Mutating a nanobody against an OmpR/PhoB-type domain

The target was an OmpR/PhoB-type domain-containing protein from Frankiaceae, possibly just one domain of it: MHLDRASWEARADGRRLDLTYLEFEVLDFLVRSPGRVHSRAVLLRDVWGNQGEGGPVPGERSVDVLITRLRNKIGPGRRHEIETVRRVGYRYRPAEAAAQR

The starting binder was this nanobody (VHH): EVQLVESGGGLVQAGGSLRLSCAASGSIAGVLDIGWYRQAPGKQRVVVASILIGGILDYSNSVKGRFTISRDNAKNTVYLQMNSLKPEDTAVYYCWLLSSAGASYWGQGTQVTVSS

Modelled complex:
Amino acid sequence: MHLDRASWEARADGRRLDLTYLEFEVLDFLVRSPGRVHSRAVLLRDVWGNQGEGGPVPGERSVDVLITRLRNKIGPGRRHEIETVRRVGYRYRPAEAAAQR
Amino acid sequence: EVQLVESGGGLVQAGGSLRLSCAASGSIAGVLDIGWYRQAPGKQRVVVASILIGGILDYSNSVKGRFTISRDNAKNTVYLQMNSLKPEDTAVYYCWLLSSAGASYWGQGTQVTVSS
């Protein structure tokens, strides 16, 4: 998984991913702290917070929507690297770390 | 249950424009997410543009600057203005929404074909 914020490009297995702005921001946020679980509230605050000005707070289910979109785009070989931690949130777990048992 | 009906697809030359419409059978005012997906032959269905709750607009990088999503809550309709179309934009375009209860609803799709 390769992200380049300067070019706004993300790649998986050499393939360029066509991510939306929010998909890129969520993915970048997760991969910067591998293994750390982020709650839906933290993701909303730290990723969506630059968008929400004086209006209603987006629902936490918007996070689930973005995660589903990301998993579909990165493909079946890597979708497990974005892990759901039930009742807590989401984390990025690189394949190298998963292989260490 | 919400029904979604797309219209406005068709054949257009590269560099041209189309406007897609999606009429919903119920209110779209409180939905968590509403927008457009597309599926090219042999590819996965992927998001193109969406409007999240709170009015936040989200575009794929490939369409940013060329496509504009908008909605009219009084008409329960969402639109996709597609400008500067490219052959790579050829796909079936689907309207989609995520209700406040977390249920997903899909339209039947409308074909967009961009000839070179």
């Amino acid at each position: 998984m390769h992200l380049d914020r300067a070019s706004w490009e993300a790649r998986a297995d050499g393939r360029r991913l066509d991510l939306t702005y929010l998909e890129f921001e969520v993915l970048d946020f997760l991969v910067r702290s591998p293994g750390r679980v982020h709650s839906r509230a933290v993701l909303l605050r730290d990723v969506w917070g630059n968008q929400g000005e004086g209006g209603p707070v987006p629902g936490e289910r918007s996070v689930d929507v973005l995660i589903t979109r990301l998993r579909n785009k990165i493909g079946p070989g890597r979708r497990h690297e974005i892990e759901t931690v039930r009742r807590v949130g989401y984390r990025y777990r690189p394949a190298e770390a998963a292989a260490q048992r | 249950e919400v029904q979604l009906v797309e219209s406005g697809g068709g054949l257009v030359q590269a560099g041209g424009s189309l406007r897609l419409s999606c009429a919903a059978s119920g209110s779209i005012a409180g939905v968590l997410d509403i927008g457009w997906y597309r599926q090219a032959p042999g590819k996965q269905r992927v998001v193109v543009a969406s409007i999240l709750i709170g009015g936040i607009l989200d575009y794929s990088n490939s369409v940013k600057g060329r496509f504009t999503i908008s909605r009219d809550n009084a008409k329960n309709t969402v639109y996709l203005q597609m400008n500067s179309l490219k052959p790579e934009d050829t796909a079936v375009y689907y309207c989609w929404l995520l209700s406040s209860a977390g249920a997903s609803y899909w339209g039947q799709g409308t074909q967009v074909t961009v000839s070179s």

The site took in the target's D18–T20 loop, helical residues including Y21, L22, Q51, R61, S62, V65, R69 and K73, and the P56–G59 loop. The nanobody met it with all three CDRs and part of its framework. Numbering runs sequentially along each chain and follows no antibody scheme. All structures and binding effects here were computed, and none has been checked by experiment. Each candidate was made from, and compared with, the best design up to that point, called the baseline.

1. With D33N in CDR1, predicted affinity fell. D33 had formed a salt bridge with the target's R69, and the mutant could not be placed on the target with confidence. Asparagine is about the size of aspartate but neutral, which suggested that the charge mattered. The starting design remained the baseline.

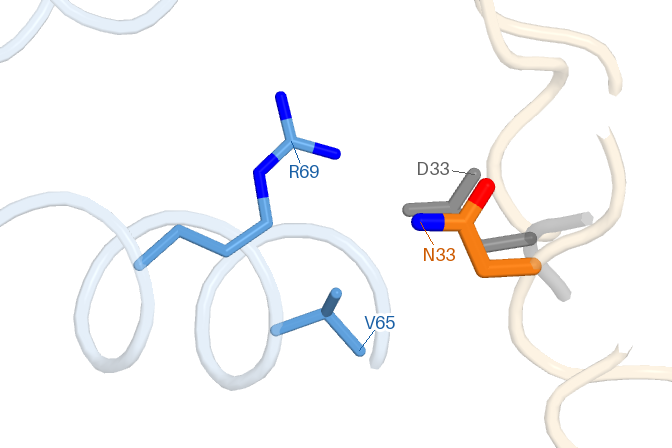
D33N beside target V65 and R69, with the old side chain in gray, the new one in orange and target residues in blue. Only one of the repeated predictions is pictured each time, with dashes for its possible hydrogen bonds; the text goes by what most predictions agree on, which may be fewer bonds.

2. D58T in CDR2 scored below the baseline and was dropped. D58 had hydrogen-bonded to the target's T20 and to the backbone of Y21 and L22, rested against T20 and L22, and formed a salt bridge with R69. The threonine version had no reliable binding mode. A single hydroxyl probably could not replace a carboxylate serving so many partners.

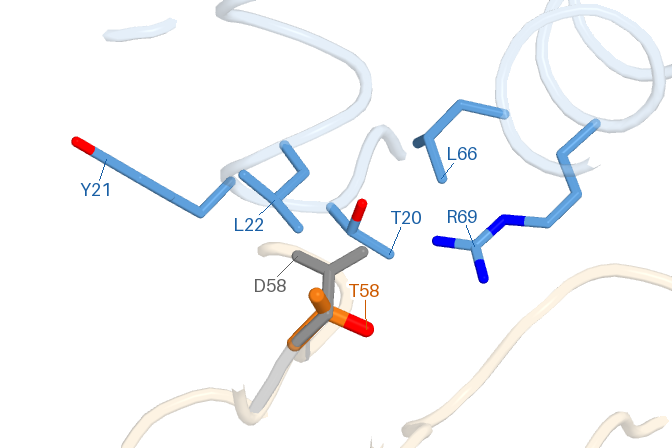
D58T overlaid on the earlier pose, near target T20, Y21, L22 and R69.

3. A101L in CDR3 left predicted binding essentially unchanged. Alanine only grazed the target's R61, and so did leucine, while the binder's I56 lost contact with target Q51. The extra hydrophobic bulk apparently found nothing to fill, and alanine stayed.

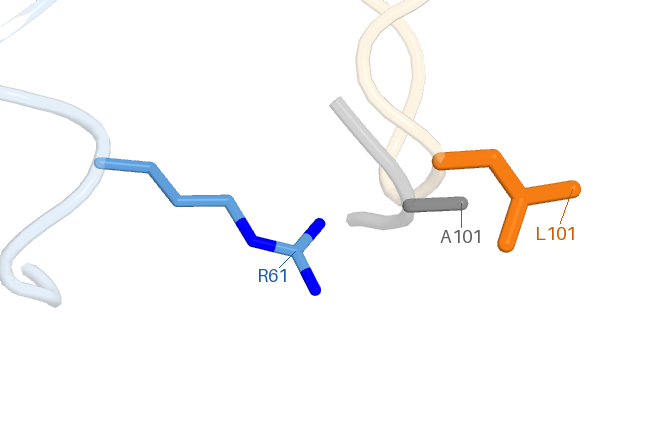
A101L next to target R61.

4. The predicted effect of D58F was negative. Phenylalanine has no polar atoms to take over aspartate's hydrogen bonds to the target's T20–L22 segment, and no charge to pair with R69. That may be why no trustworthy complex emerged. The mutation was discarded.

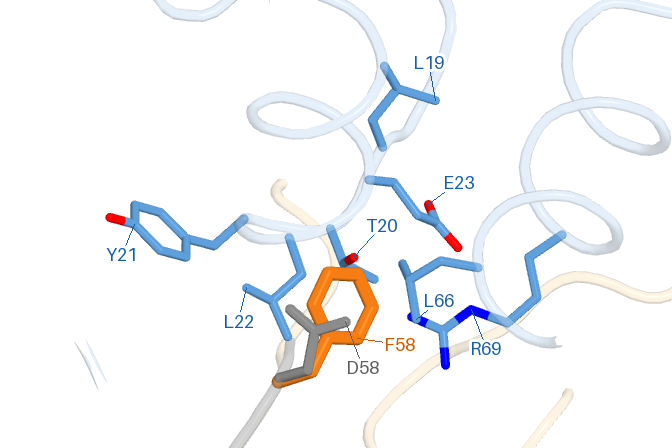
D58F superimposed on the earlier pose, with target L19–E23, L66 and R69.

5. D58Y was predicted to diminish binding and was not kept. Its placement on the target was uncertain too. Tyrosine can form hydrogen bonds, but its hydroxyl sits at the far end of a ring, probably too far out for the target backbone that aspartate had engaged.

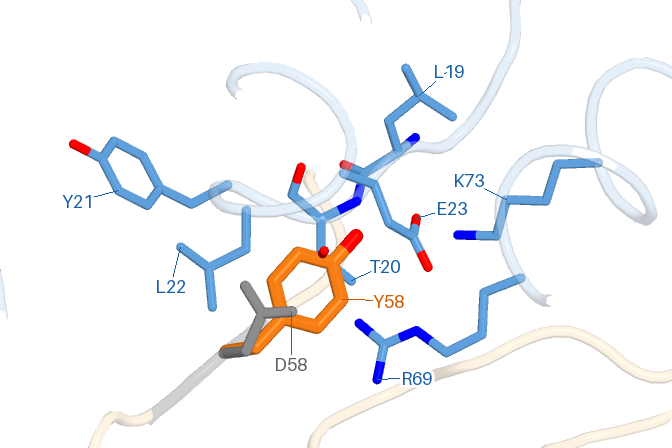
D58Y laid over the earlier pose, with target L19–E23, R69 and K73.

6. With D58V the modelled interface deteriorated, so the baseline stood. Valine is compact, yet it also gave no dependable pose. Bulk alone therefore seemed a poor explanation for the results at this position, whereas every replacement had removed the carboxylate.

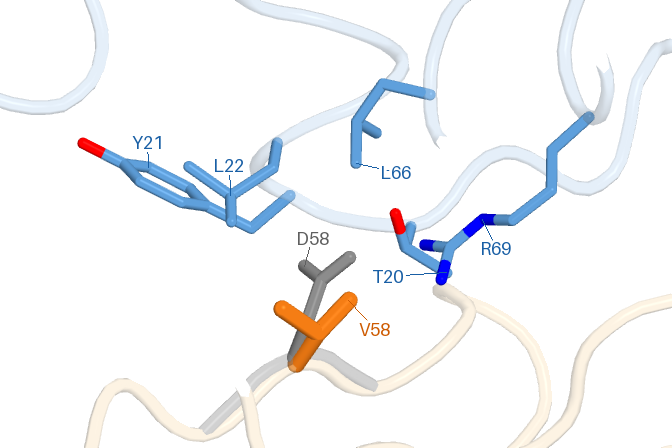
D58V placed in the earlier pose, near target T20, Y21, L22 and R69.

7. S104E in CDR3 raised predicted affinity sharply. Serine had made no consistent contact, whereas glutamate formed a salt bridge with the target's R61. Elsewhere, the binder's L32 gained contact with target P58, and framework Y37 gained a hydrogen bond to R69 as D58 lost its salt bridge to that arginine. Giving R61 an acidic partner was the likely source of the gain, and this candidate became the baseline.

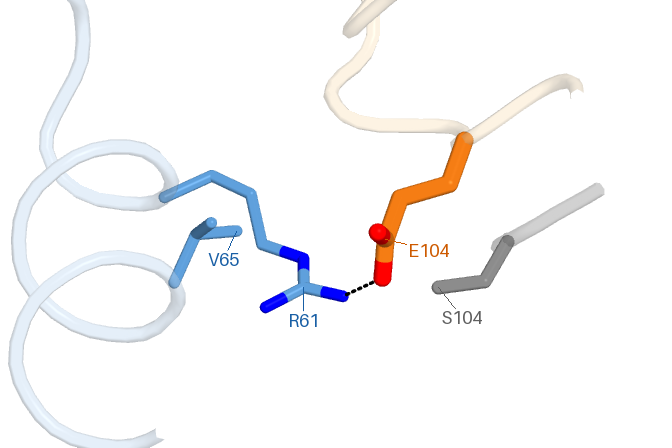
S104E with target R61 and V65.

8. I53V in CDR2 scored below the new baseline. Isoleucine had leaned on the target's P58, and valine touched both V57 and P58. The contacts did not explain the decline, a reminder that touching more residues need not mean fitting better. Isoleucine was retained.

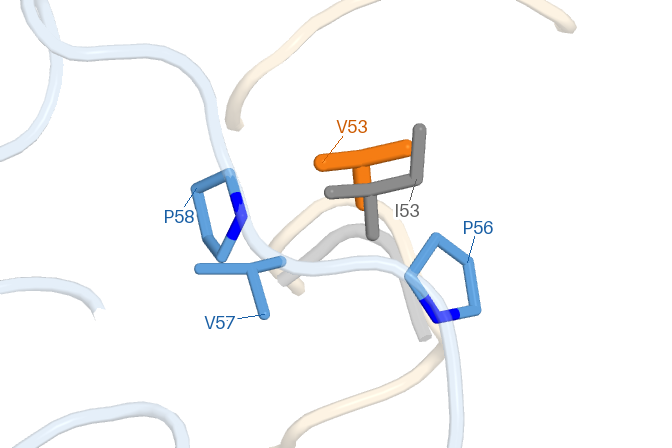
I53V against target P56, V57 and P58.

9. The modelled interface improved with D33E. Glutamate kept the salt bridge to the target's R69, although the binder's L32 lost its contact with P58. The extra methylene may have let the carboxylate meet the arginine at a better distance or angle. D33E joined S104E in the baseline.

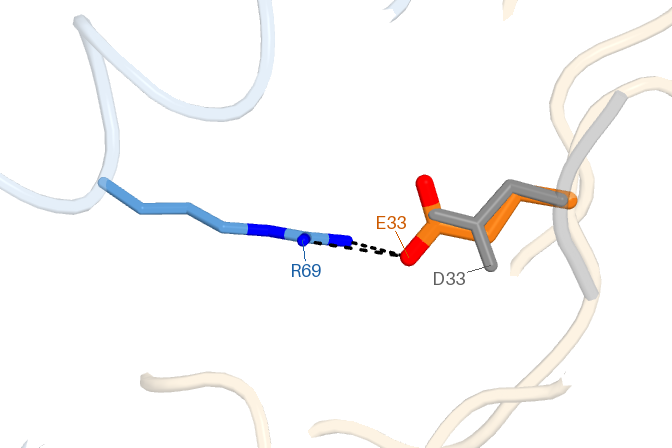
D33E and target R69.

10. W96Q in CDR3 caused a large fall in predicted affinity and was rejected. Tryptophan had covered the target's V65, while glutamine made no lasting contact. The salt bridge between binder E104 and target R61 disappeared as well. The broad indole ring probably both buried a hydrophobic patch of the helix and helped hold CDR3 in position.

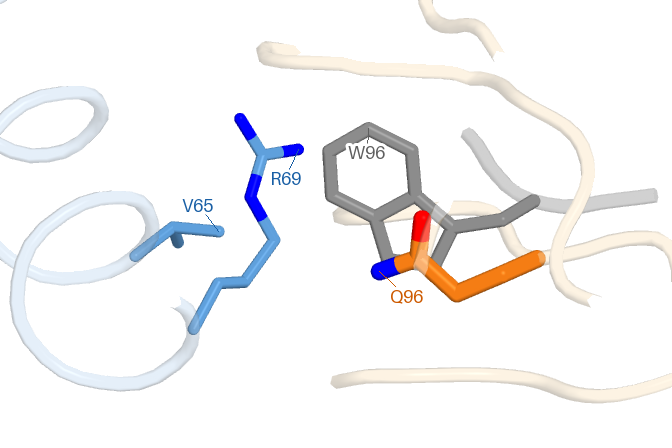
W96Q near target V65 and R69.

11. The predicted effect of E33F was strongly negative. Phenylalanine settled against the target's S62 and V65, but the salt bridge to R69 was gone, and the binder's L98 lost contact with V65. The ring's new packing seemed a poor trade for the charge pair, so glutamate stayed.

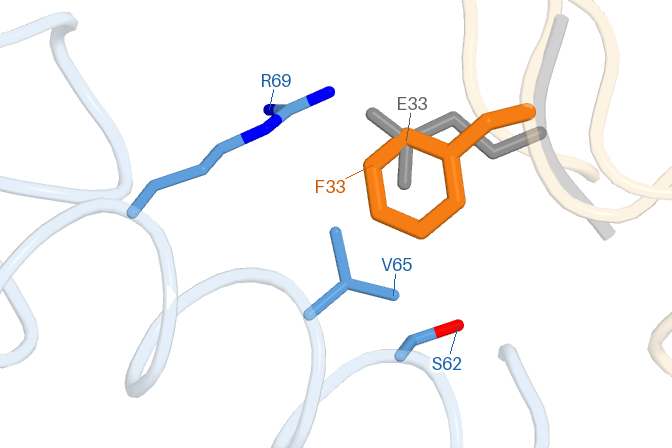
E33F with target S62, V65 and R69.

12. I53Y scored about level with the baseline and was not adopted. In this background isoleucine touched the target's P56 and P58, and tyrosine touched only P58. Aromatic rings often sit well on proline, which may have made up the difference. Given the valine result, the position appeared to accept a larger side chain more readily than a smaller one.

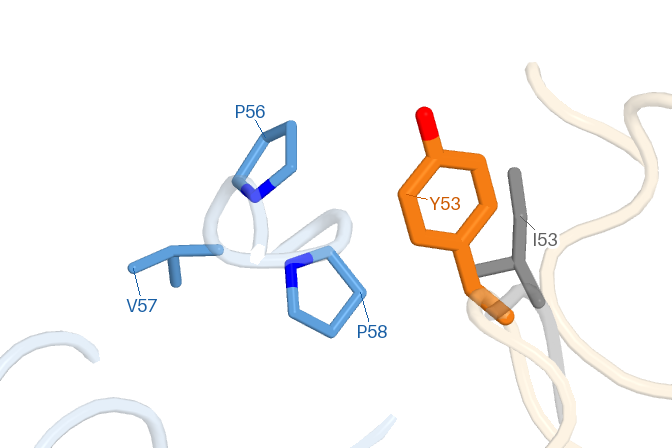
I53Y beside target P56, V57 and P58.

13. D58I was predicted to diminish binding severely, and aspartate was kept. The mutant had no convincing docked arrangement. By now D58 no longer paired with the target's R69, so the result pointed to its hydrogen bonds with T20 and the Y21–L22 backbone. A helix begins there, and the free backbone NH groups at the start of a helix suit a carboxylate well. Isoleucine could offer them nothing.

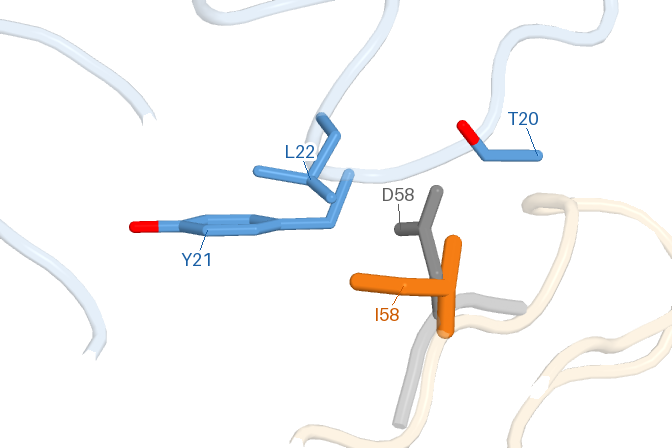
D58I overlaid on the earlier pose, with target T20, Y21 and L22.

14. L98G in CDR3 scored far below the baseline and was set aside. Leucine had nestled against the target's R61 and V65, and with glycine the position of the binder became uncertain. Removing the side chain probably left a gap beside the helix, and glycine's flexibility may also have loosened the loop.

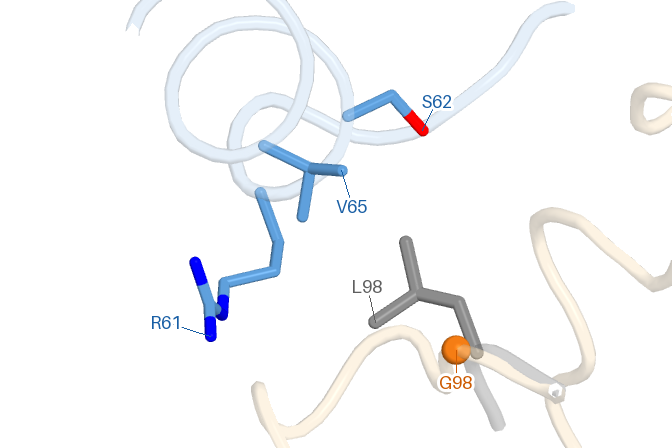
L98G superimposed on the earlier pose, with target R61, S62 and V65.

15. Predicted affinity fell with D58K, and the binder adopted a different pose. In place of aspartate's hydrogen bonds to the target's T20–L22 segment, lysine lay against W8, Y21 and E25. It formed a salt bridge with E25 but also came close to the like-charged R5. A positive side chain is a poor match for the start of a helix, and the new contacts apparently did not compensate. The baseline was unchanged.

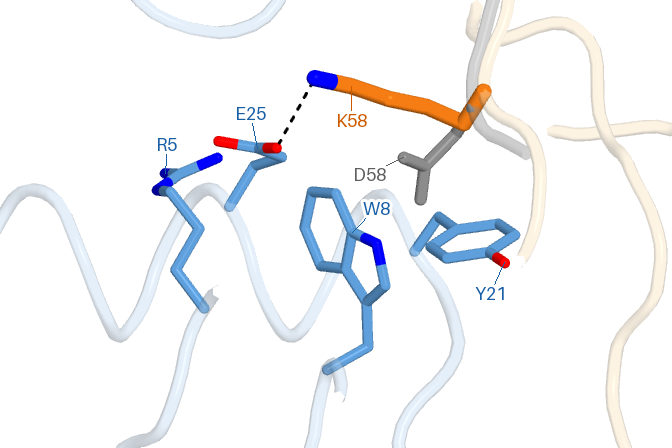
D58K with the old binder laid onto the new pose, near target R5, W8, Y21 and E25.

16. The modelled interface deteriorated badly with E33G, which was not carried forward. Glycine lost the salt bridge to the target's R69 and made no stable contact, and the binder shifted. Its L32, S50 and L52 picked up target R61, R69 and S62, respectively. However, framework Y37 and V47 let go of R69, and V46 left K73. This suggested that the salt bridge also helped keep the framework seated.

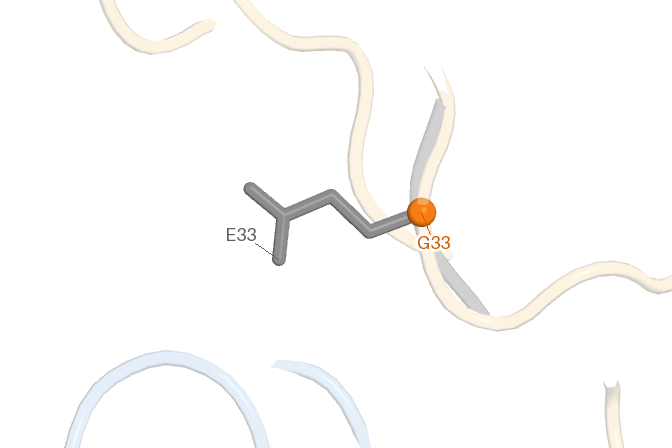
E33G with the old binder laid onto the new pose, where no target residue is near enough to be drawn.

17. L32F in CDR1 was predicted to boost binding. Leucine had only brushed the target's G59, R61 and S62, whereas phenylalanine lay against P58 and G59. The binder's I53 also gained contact with target V57, and L98 with S62. A flat ring plausibly suited the surface of a proline and the exposed backbone of a glycine. L32F was added to the baseline.

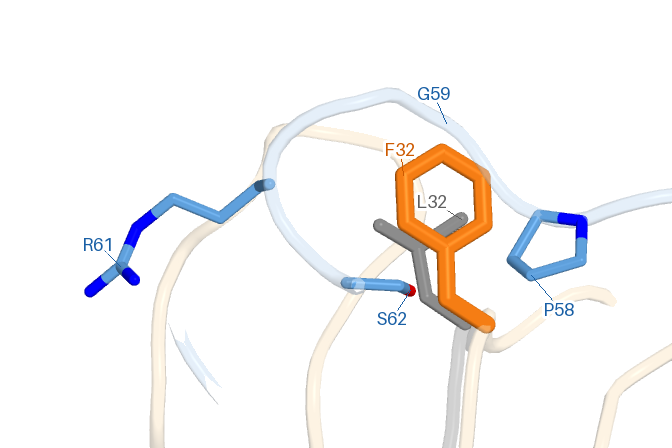
L32F with target P58, G59, R61 and S62.

18. E33G, repeated with F32 present, again had a strongly negative predicted effect and was rejected. The salt bridge to the target's R69 was removed, and this time no credible pose was found. The neighbouring ring did not appear able to stand in for the lost charge.

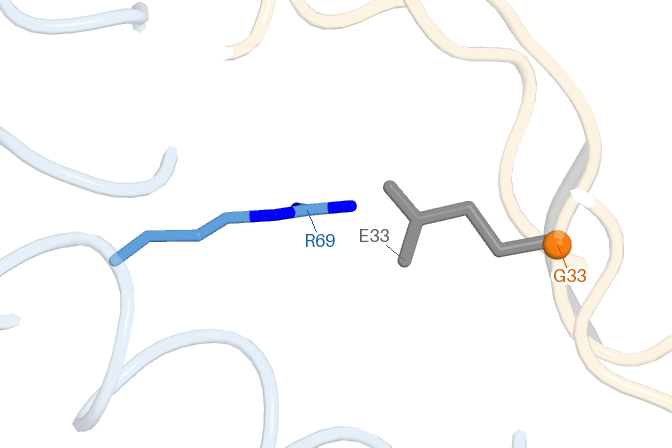
E33G laid over the earlier pose, with target R69.

The best design overall was candidate 17, carrying L32F, D33E and S104E. It scored far above the starting nanobody, and its interface was predicted with confidence.

Its sequence was: EVQLVESGGGLVQAGGSLRLSCAASGSIAGVFEIGWYRQAPGKQRVVVASILIGGILDYSNSVKGRFTISRDNAKNTVYLQMNSLKPEDTAVYYCWLLSSAGAEYWGQGTQVTVSS

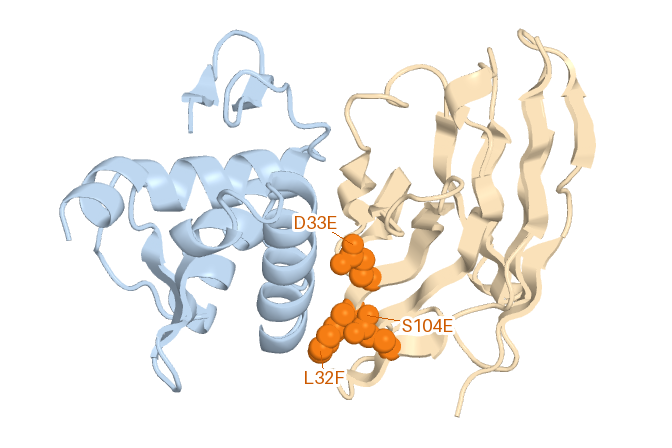
The final complex, with the target in pale blue, the binder in pale orange and the side chains that differ from the start as orange spheres.

For this target, the predictions favored carboxylates at three binder positions. Glutamate at 33 paired with the target's R69 and outscored aspartate, glutamate at 104 paired with R61, and aspartate at 58 hydrogen-bonded to T20 and the Y21–L22 backbone. They also favored substantial hydrophobic side chains: W96 and L98 over the target's V65, F32 on P58 and G59, and isoleucine or tyrosine at 53 against the same loop. The binder's Y59, N61 and S62 hydrogen-bonded along target D18–Y21, and Y37, V46 and V47 met R69 or K73, though none of these positions was mutated. The changes to avoid, on these predictions, were removing the negative charge at 33, replacing D58, and shrinking the side chains at 53, 96 or 98. Extra bulk at 101 brought no predicted benefit.